Antibody variants against the KEOPS Pcc1-like subunit

Let's begin with an arginine, a positive charge on a target strand with glutamates for neighbours. It belongs to the Pcc1-like subunit of the KEOPS complex from Halobacteria, and our binder is an antibody Fv. Every structure here, and the effect of every swap, is computed rather than measured.

Here is the target: MNRQTATVVATLTVRVPLGASGSLVDGAARVVDRTGAVARLEELTVRTVAPGLNDTTVDCRVRFEPADDASDERVRARLEDGVGVLAVEAVDSVEGDPPVVDTDPVRTG

And here is the starting design: VH: QVQLVQSGAEVKKPGASVKVSCKAFGYTFTDHYIHWVRQAPGQGLEWVGWIDPYRGRIRYAQKFQGRVTMTRDTSISTAYMELSRLRSDDTAVYYCARAKFYLRRTLDSWGQGTMVTVSS VL: DIQMTQSPSSVSASVGDRVTIACQASQYIGLELNWYQQRPGKAPQLLIYAAILLRSGVPSRFSGSGSGTDFTLTINSLQPEDFATYYCQQADSDPLTFGGGTKLEIK

Predicted structure:
């Protein structure tokens, strides 16, 4: 059977510490990556930003390749258990894009 | 330190093709999209397309569909854009720029640009 | 495609002035708006992403505001190095589209 890349779209709120390295979005992406739910983060869209005294709260939508073939409920639980994840509002599994045909020419080089 | 280094200026006649290279330094090449954006003399910025070097996925602006080919060679961290059937209104500086996978449409580092001049 | 309308097309200002540049999207794009600075003969450089977030290393005299369709770049207390062309760009969807640019010139 053809393989398909599964994709999850989730809406969540994360906390990024004030001293975190990189940009705010880099910090948010690391919080999501560390949850164990994510094989590869594909997109992060900032929806709102709320600065706090020691951290910034980021409400975002993420699209990612899940780490395994778990149900939406189990994916939600993994996200919710993530350090720095304050809330998970939605989790939806969607059919991922089919694999792209390789566009590289043959290389001799 | 992130750097994108492009090939040198090119002068072409109408009907020819040009292939511009963009070599990446200071980051993992396959972790970022490479976009191509052009700027005609004295004009604004026009998006040409992007390539995902990890999967080989591409997207072209409709205007260039059928004339542009974007490729990459991951062994030398280099992206390429080839534009065929050149015409005088293709005269522009062609930039490569990178984007993080999770911020696909934010161009956070740019190459120095490659001037392509198309004239009779 | 999402059209980006940028105004004014040029502005003359003095060092120390406050300048605002407007950008309007043809449809709702939330916060998916970037600002770039381009000095003459140089590549563009990212200043602001997600409409409001300064890129690391960008001076705090730059700020972005707006959401939805109407966005503003503000430069407080202009410095000589700020005289450049500024572009907005929507990041909501492909194709990426840019505003027409605003050339900021010294008076």

Binder residues carry H: or L: for the heavy or light chain, and residues without a prefix are the target's. Numbering runs sequentially along each chain.

Our arginine is R40, and at the start H:D52, H:Y54, H:R55 and H:F101 surround it. Nearby, H:Y102 lies between that strand and a helix bearing V25 and D26, while the light chain meets the same helix and the strand around T45.

Round 1. Predicted binding with H:G56->L + H:R57->I + L:Y49->S worsens. In CDR-H2, H:G56 grazes V100 and T103, and H:R57 forms a salt bridge with D97 that isoleucine cannot make. The framework residue L:Y49 hydrogen-bonds to S23 and rests on V25. The variant has no reliable modelled placement, so we cannot see the new contacts, and no single swap takes the blame.

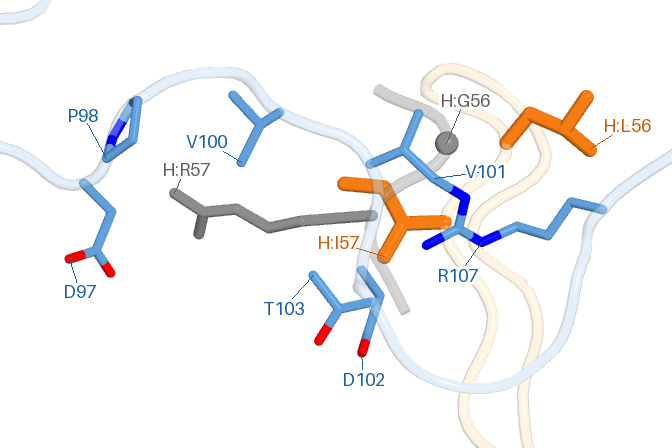
H:R57->I and H:G56->L near target D97, V100 and T103, with old side chains gray, new ones orange and target residues blue. Dashes in these pictures mark polar contacts in a single prediction; the text follows the consensus of the predictions, so the two can differ.

Round 2. Introduce H:R104->L and what you get is a steep decline in predicted binding. This CDR-H3 arginine sits near the target's R63, so you might expect removing a like charge to help. Yet the leucine variant settles into no dependable arrangement, and the contacts don't explain why.

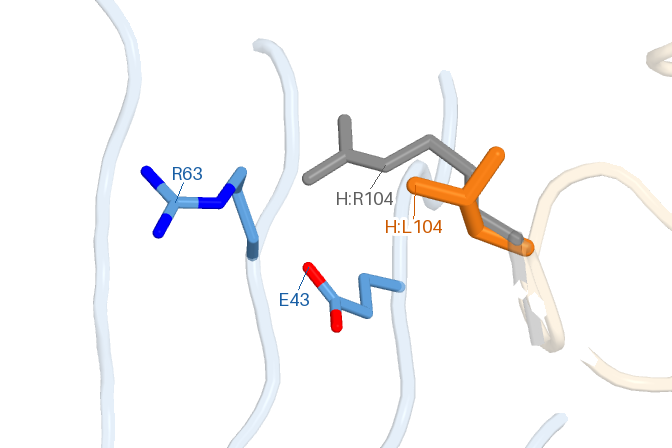
H:R104->L with target E43 and R63.

Round 3. We check H:F101->R in silico, and it looks like a major upgrade. The CDR-H3 phenylalanine leans on R40. Arginine keeps that contact and adds a hydrogen bond to the backbone of L41, which plausibly outweighs bringing like charges together. The binder shifts, and H:R57 stops pressing against D97. This becomes the running best.

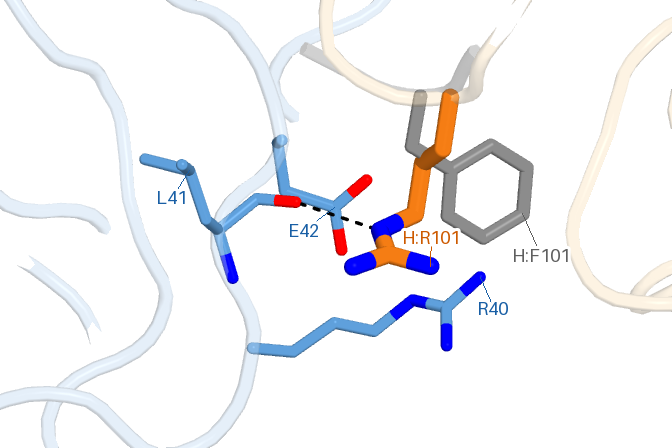
H:F101->R beside target R40, L41 and E42.

Round 4. The H:Y54->D variant is predicted to associate more readily than the running best. Where the CDR-H2 tyrosine simply lies against R40, aspartate forms a salt bridge, so charge pairing is the likely benefit. In the adjusted complex, H:D52 also pairs with R40, as it does in the starting design, and H:R55 settles against it. We carry this swap forward alongside H:R101.

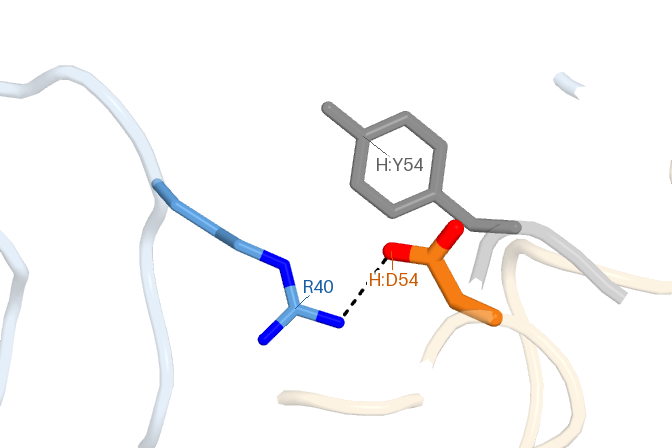
H:Y54->D beside target R40.

Round 5. Modelled binding with L:E32->H worsens sharply. The CDR-L1 glutamate touches T45 and hydrogen-bonds to it, whereas histidine only touches it. The binder moves, bringing H:R104 into a salt bridge with E43 but also close to R63. A rigid ring may fit poorly against this stretch of strand.

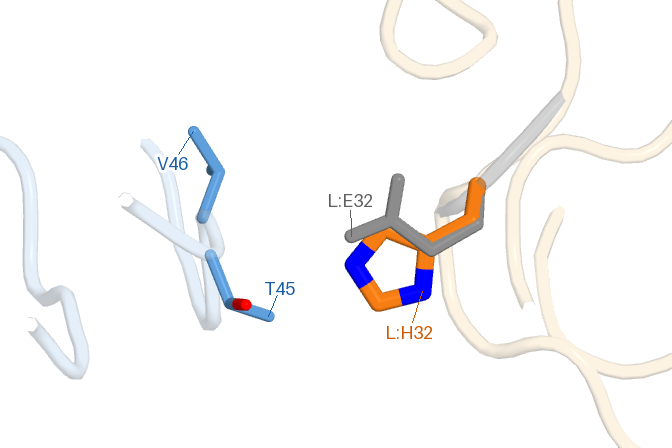
L:E32->H near target T45 and V46, with the old binder overlaid on the new pose.

Round 6. Put in L:E32->Y and you get a large drop in expected binding. Notice that tyrosine preserves both the packing and the hydrogen bond at T45, so that bond alone is not enough. Elsewhere H:Y102 gains packing against L44, but H:R101 loses its bond to the L41 backbone. Again ring bulk is a suspect, perhaps with effects reaching the heavy chain.

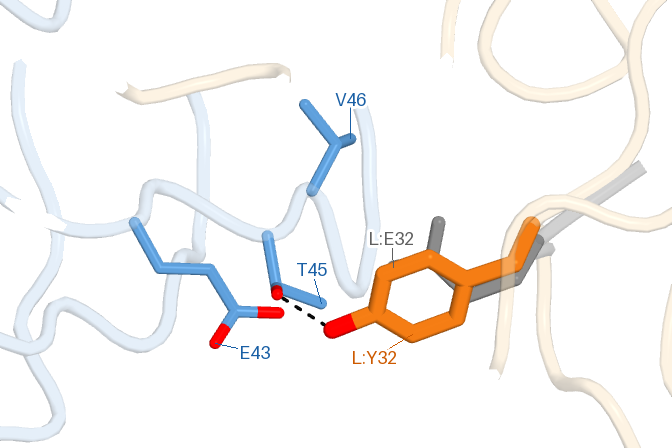
L:E32->Y with target E43, T45 and V46.

Round 7. Checked in silico, H:D54->Q + H:I58->W + H:Y102->N looks like a severe downgrade, with no trustworthy bound structure. Glutamine removes a charge facing R40, while H:I58 has no lasting contact to lose. H:Y102 nestles among V25, A29, L41 and E43, hydrogen-bonds to D26, and pairs backbone to backbone with L44. Asparagine probably cannot fill that space, though this round doesn't isolate it.

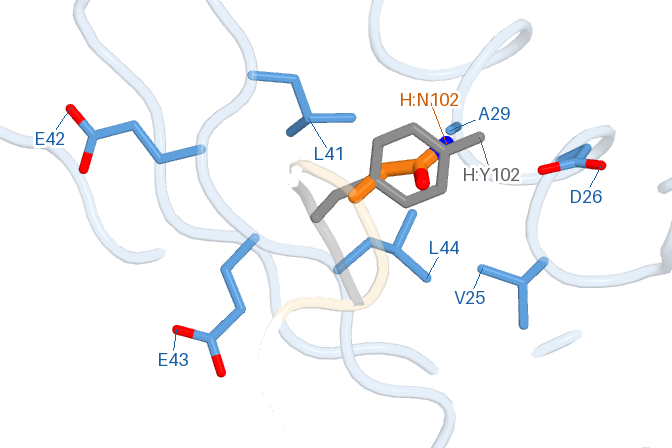
H:Y102->N among target V25, D26, A29 and L41 to L44.

Round 8. The L:I52->N variant is computed to associate far less readily than the running best. This CDR-L2 isoleucine sits against V49, a hydrophobic pairing, and the polar asparagine finds no steady partner. As the binder repositions, L:L31 meets R47 and H:R55 loses its salt bridge to E42. That small greasy contact may help hold the whole Fv in register.

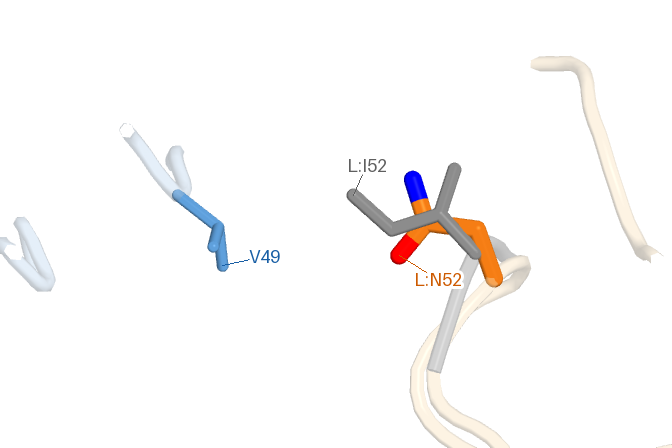
L:I52->N beside target V49.

Round 9. Predicted binding with H:K100->F worsens. The CDR-H3 lysine lies along D26 on the helix and forms a salt bridge with it, while phenylalanine makes no consistent contact. H:R104 comes to rest on E43, but H:D52 loses its bridge to R40 and H:R55 its packing there. The acidic spot on the helix appears to prefer a positive partner.

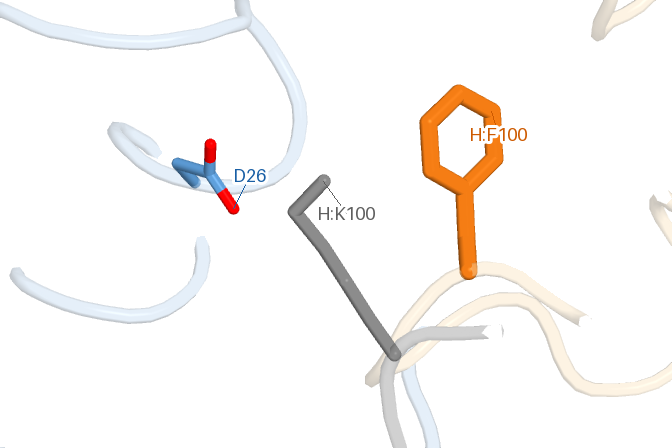
H:K100->F beside target D26.

Round 10. Introduce H:R55->E and what you get is a decline in computed binding. This CDR-H2 arginine bridges to E42 and E65 despite sitting next to R40. Glutamate pairs with R40 instead, apparently a poor trade. The shifted binder also gives up the H:K100 bridge to D26 and the H:R101 bond to L41.

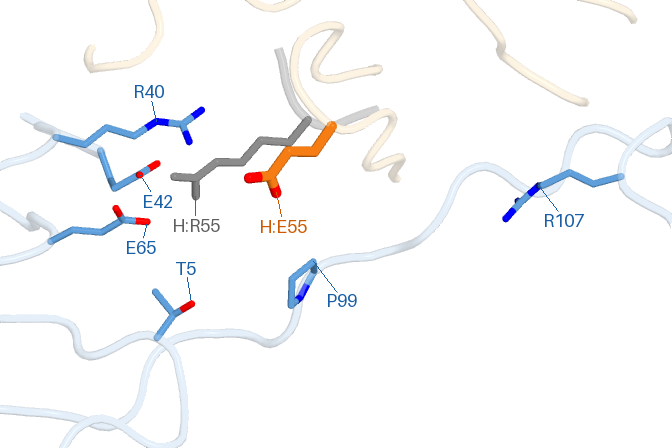
H:R55->E with target R40, E42 and E65.

Round 11. We check H:I51->Q + H:R55->E + L:A50->F in silico, and it looks like a downgrade. H:I51 only brushes T103, and glutamine holds no contact there. H:E55 again trades E42 and E65 for R40. In CDR-L2, an alanine that scarcely reaches V46 becomes a phenylalanine touching V25, T45 and V46. That extra packing doesn't rescue the combination, which also loses the H:D52 bridge to R40 and the H:R101 bond to L41.

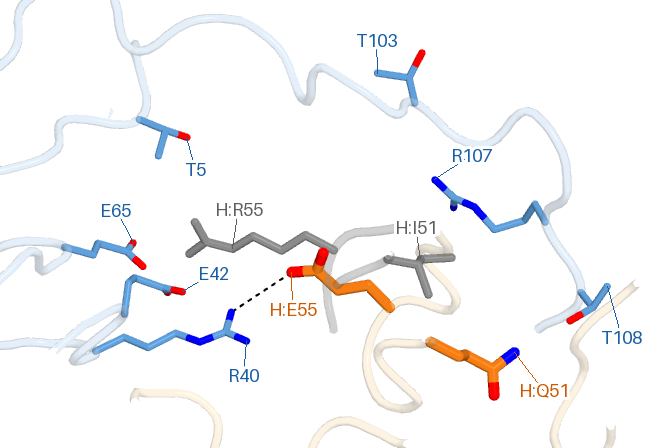
H:R55->E and H:I51->Q with target R40, E42, E65 and T103.

Round 12. The H:G56->Y variant is predicted to associate about as readily as the running best. The glycine backbone hydrogen-bonds to T103, whereas tyrosine has no stable contact, and L:L53 reaches V49 as the binder shifts. The T103 bond seems dispensable, or its loss is offset. We keep glycine.

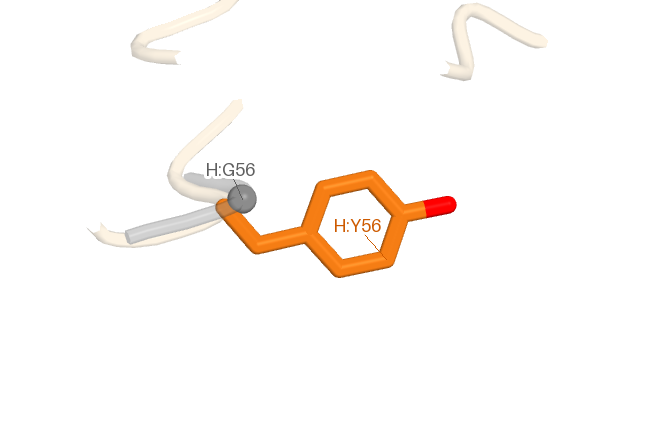
H:G56->Y with the old binder overlaid on the new pose and no target residue near enough to draw.

Round 13. Expected binding with H:R101->I worsens. Isoleucine still rests on R40 and removes the like-charge pairing, but its side chain cannot hydrogen-bond to the L41 backbone. H:R55 also loses its bridge to E42. With both phenylalanine and isoleucine trailing arginine, we can infer that this position rewards a hydrogen-bond donor on top of packing.

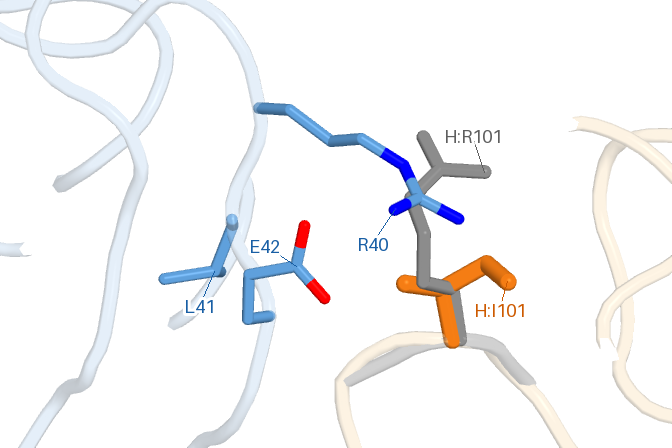
H:R101->I beside target R40, L41 and E42.

Round 14. Bring in H:D52->S + H:D54->T + H:Y102->A and you get a heavy fall in predicted binding. The aspartates that pair with R40 become neutral, and alanine removes the ring lying between helix and strand. No credible bound arrangement emerges. Either loss could matter, and we cannot separate them.

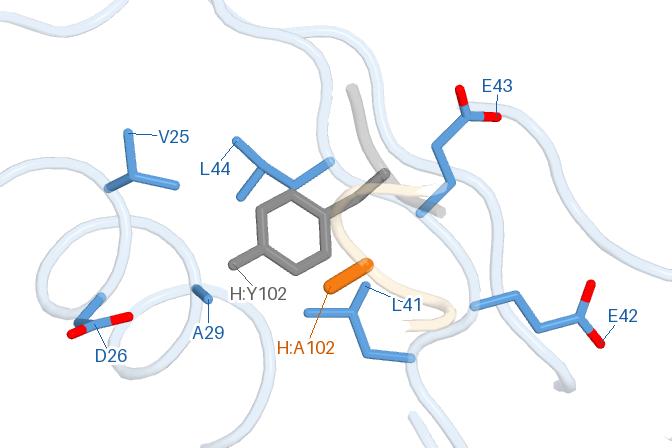
H:Y102->A among target V25, D26, A29 and L41 to L44.

Round 15. Checked in silico, H:R57->K + L:E32->Q + L:Y49->F looks like an upgrade. H:R57 rests on V100, while its lysine replacement only skims D97. L:Q32 stays against T45 but hydrogen-bonds to the V46 backbone instead, perhaps because an amide can donate as well as accept. L:F49 keeps the ring on V25 and adds packing against S23. The credit belongs to the set, and all three swaps enter the running best.

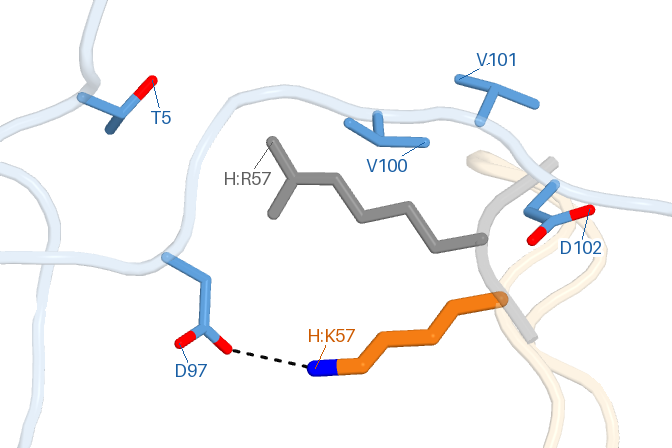
H:R57->K near target D97, V100, V101 and D102.

Round 16. The L:Q32->S variant is modelled to associate about as readily as the running best. Serine hardly reaches T45 and lacks the bond to V46, so that bond seems optional. Recall how histidine and tyrosine fare here: avoiding a ring may matter more than making any particular contact. Glutamine stays.

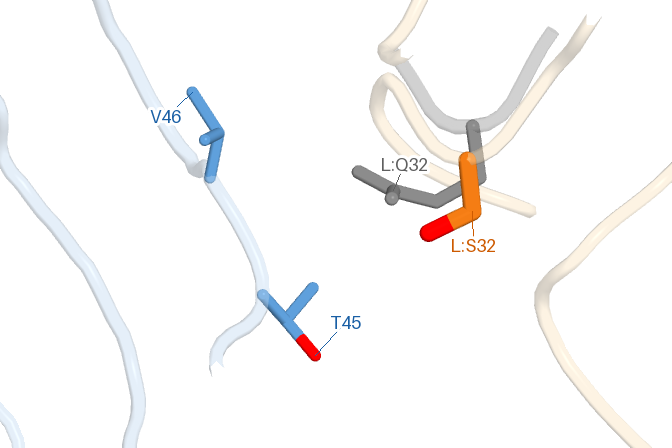
L:Q32->S beside target T45 and V46.

Round 17. Predicted binding with H:R55->K worsens. Lysine keeps the charge and the bridge to E65, but loses the bridge to E42 and the packing against R40. H:K100 and H:Y102 also ease off D26. Arginine's broad, forked tip probably spans the glutamates in a way that lysine's amine cannot.

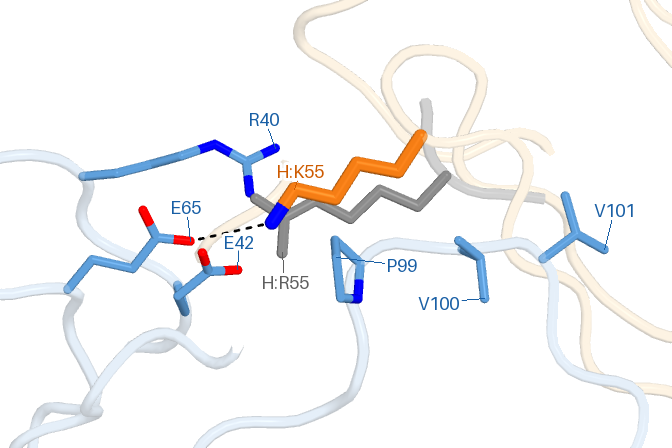
H:R55->K with target R40, E42 and E65.

Round 18. Introduce H:G56->H + H:Y102->N + L:L53->W and what you get is a large decline in computed binding, with no convincing placement on the target. Beforehand, H:G56 just grazes V101, H:Y102 spans helix and strand, and L:L53 lies against L24. Losing the tyrosine is a plausible cause, but the bulkier residues at the other positions may contribute.

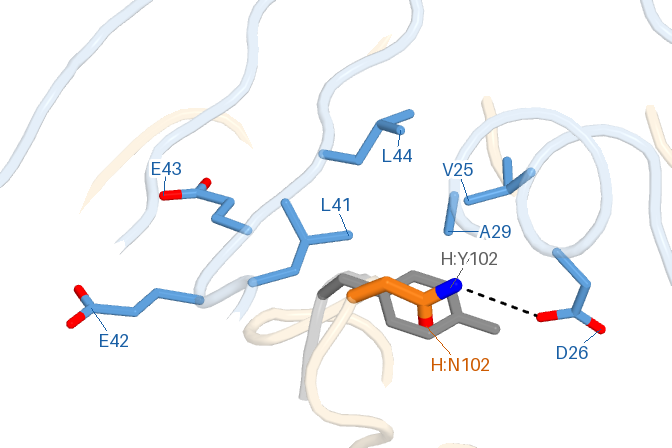
H:Y102->N with target V25, D26, A29 and L41 to L44.

So the overall best is the design from round 15, carrying H:Y54->D + H:R57->K + H:F101->R + L:E32->Q + L:Y49->F. It is predicted to bind far better than the start, and its interface is modelled with confidence.

Here is its sequence: VH: QVQLVQSGAEVKKPGASVKVSCKAFGYTFTDHYIHWVRQAPGQGLEWVGWIDPDRGKIRYAQKFQGRVTMTRDTSISTAYMELSRLRSDDTAVYYCARAKRYLRRTLDSWGQGTMVTVSS VL: DIQMTQSPSSVSASVGDRVTIACQASQYIGLQLNWYQQRPGKAPQLLIFAAILLRSGVPSRFSGSGSGTDFTLTINSLQPEDFATYYCQQADSDPLTFGGGTKLEIK

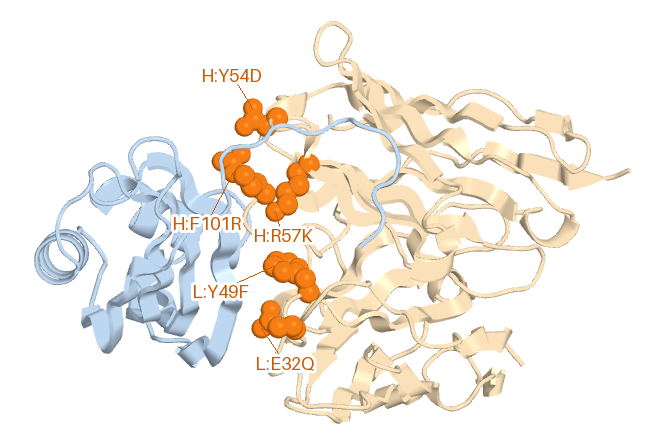
The whole final complex, with the target pale blue, the binder pale orange and side chains that differ from the start as orange spheres.

What, then, does this target want? Around R40, the predictions favor a mix of charges: aspartate at H:54 for R40 itself, arginine at H:55 for E42 and E65, and arginine at H:101 to reach the L41 backbone. At the helix they favor lysine at H:100, facing D26. The best design also keeps H:L103 on V25, H:R105 paired with E43, and H:Y102 between helix and strand. Every variant lacking that tyrosine fares far worse, although each carries other swaps too.

On the light chain, the favored design offers hydrophobic side chains, with L:I52 on V49, L:L53 on L24 and L:F49 on V25, and either glutamine or serine serves at L:32. The predictions argue against rings at L:32, asparagine at L:52, and lysine or glutamate at H:55. They also warn against trading H:K100, H:R101 or H:R104 for a hydrophobic residue, even where a like charge sits close by.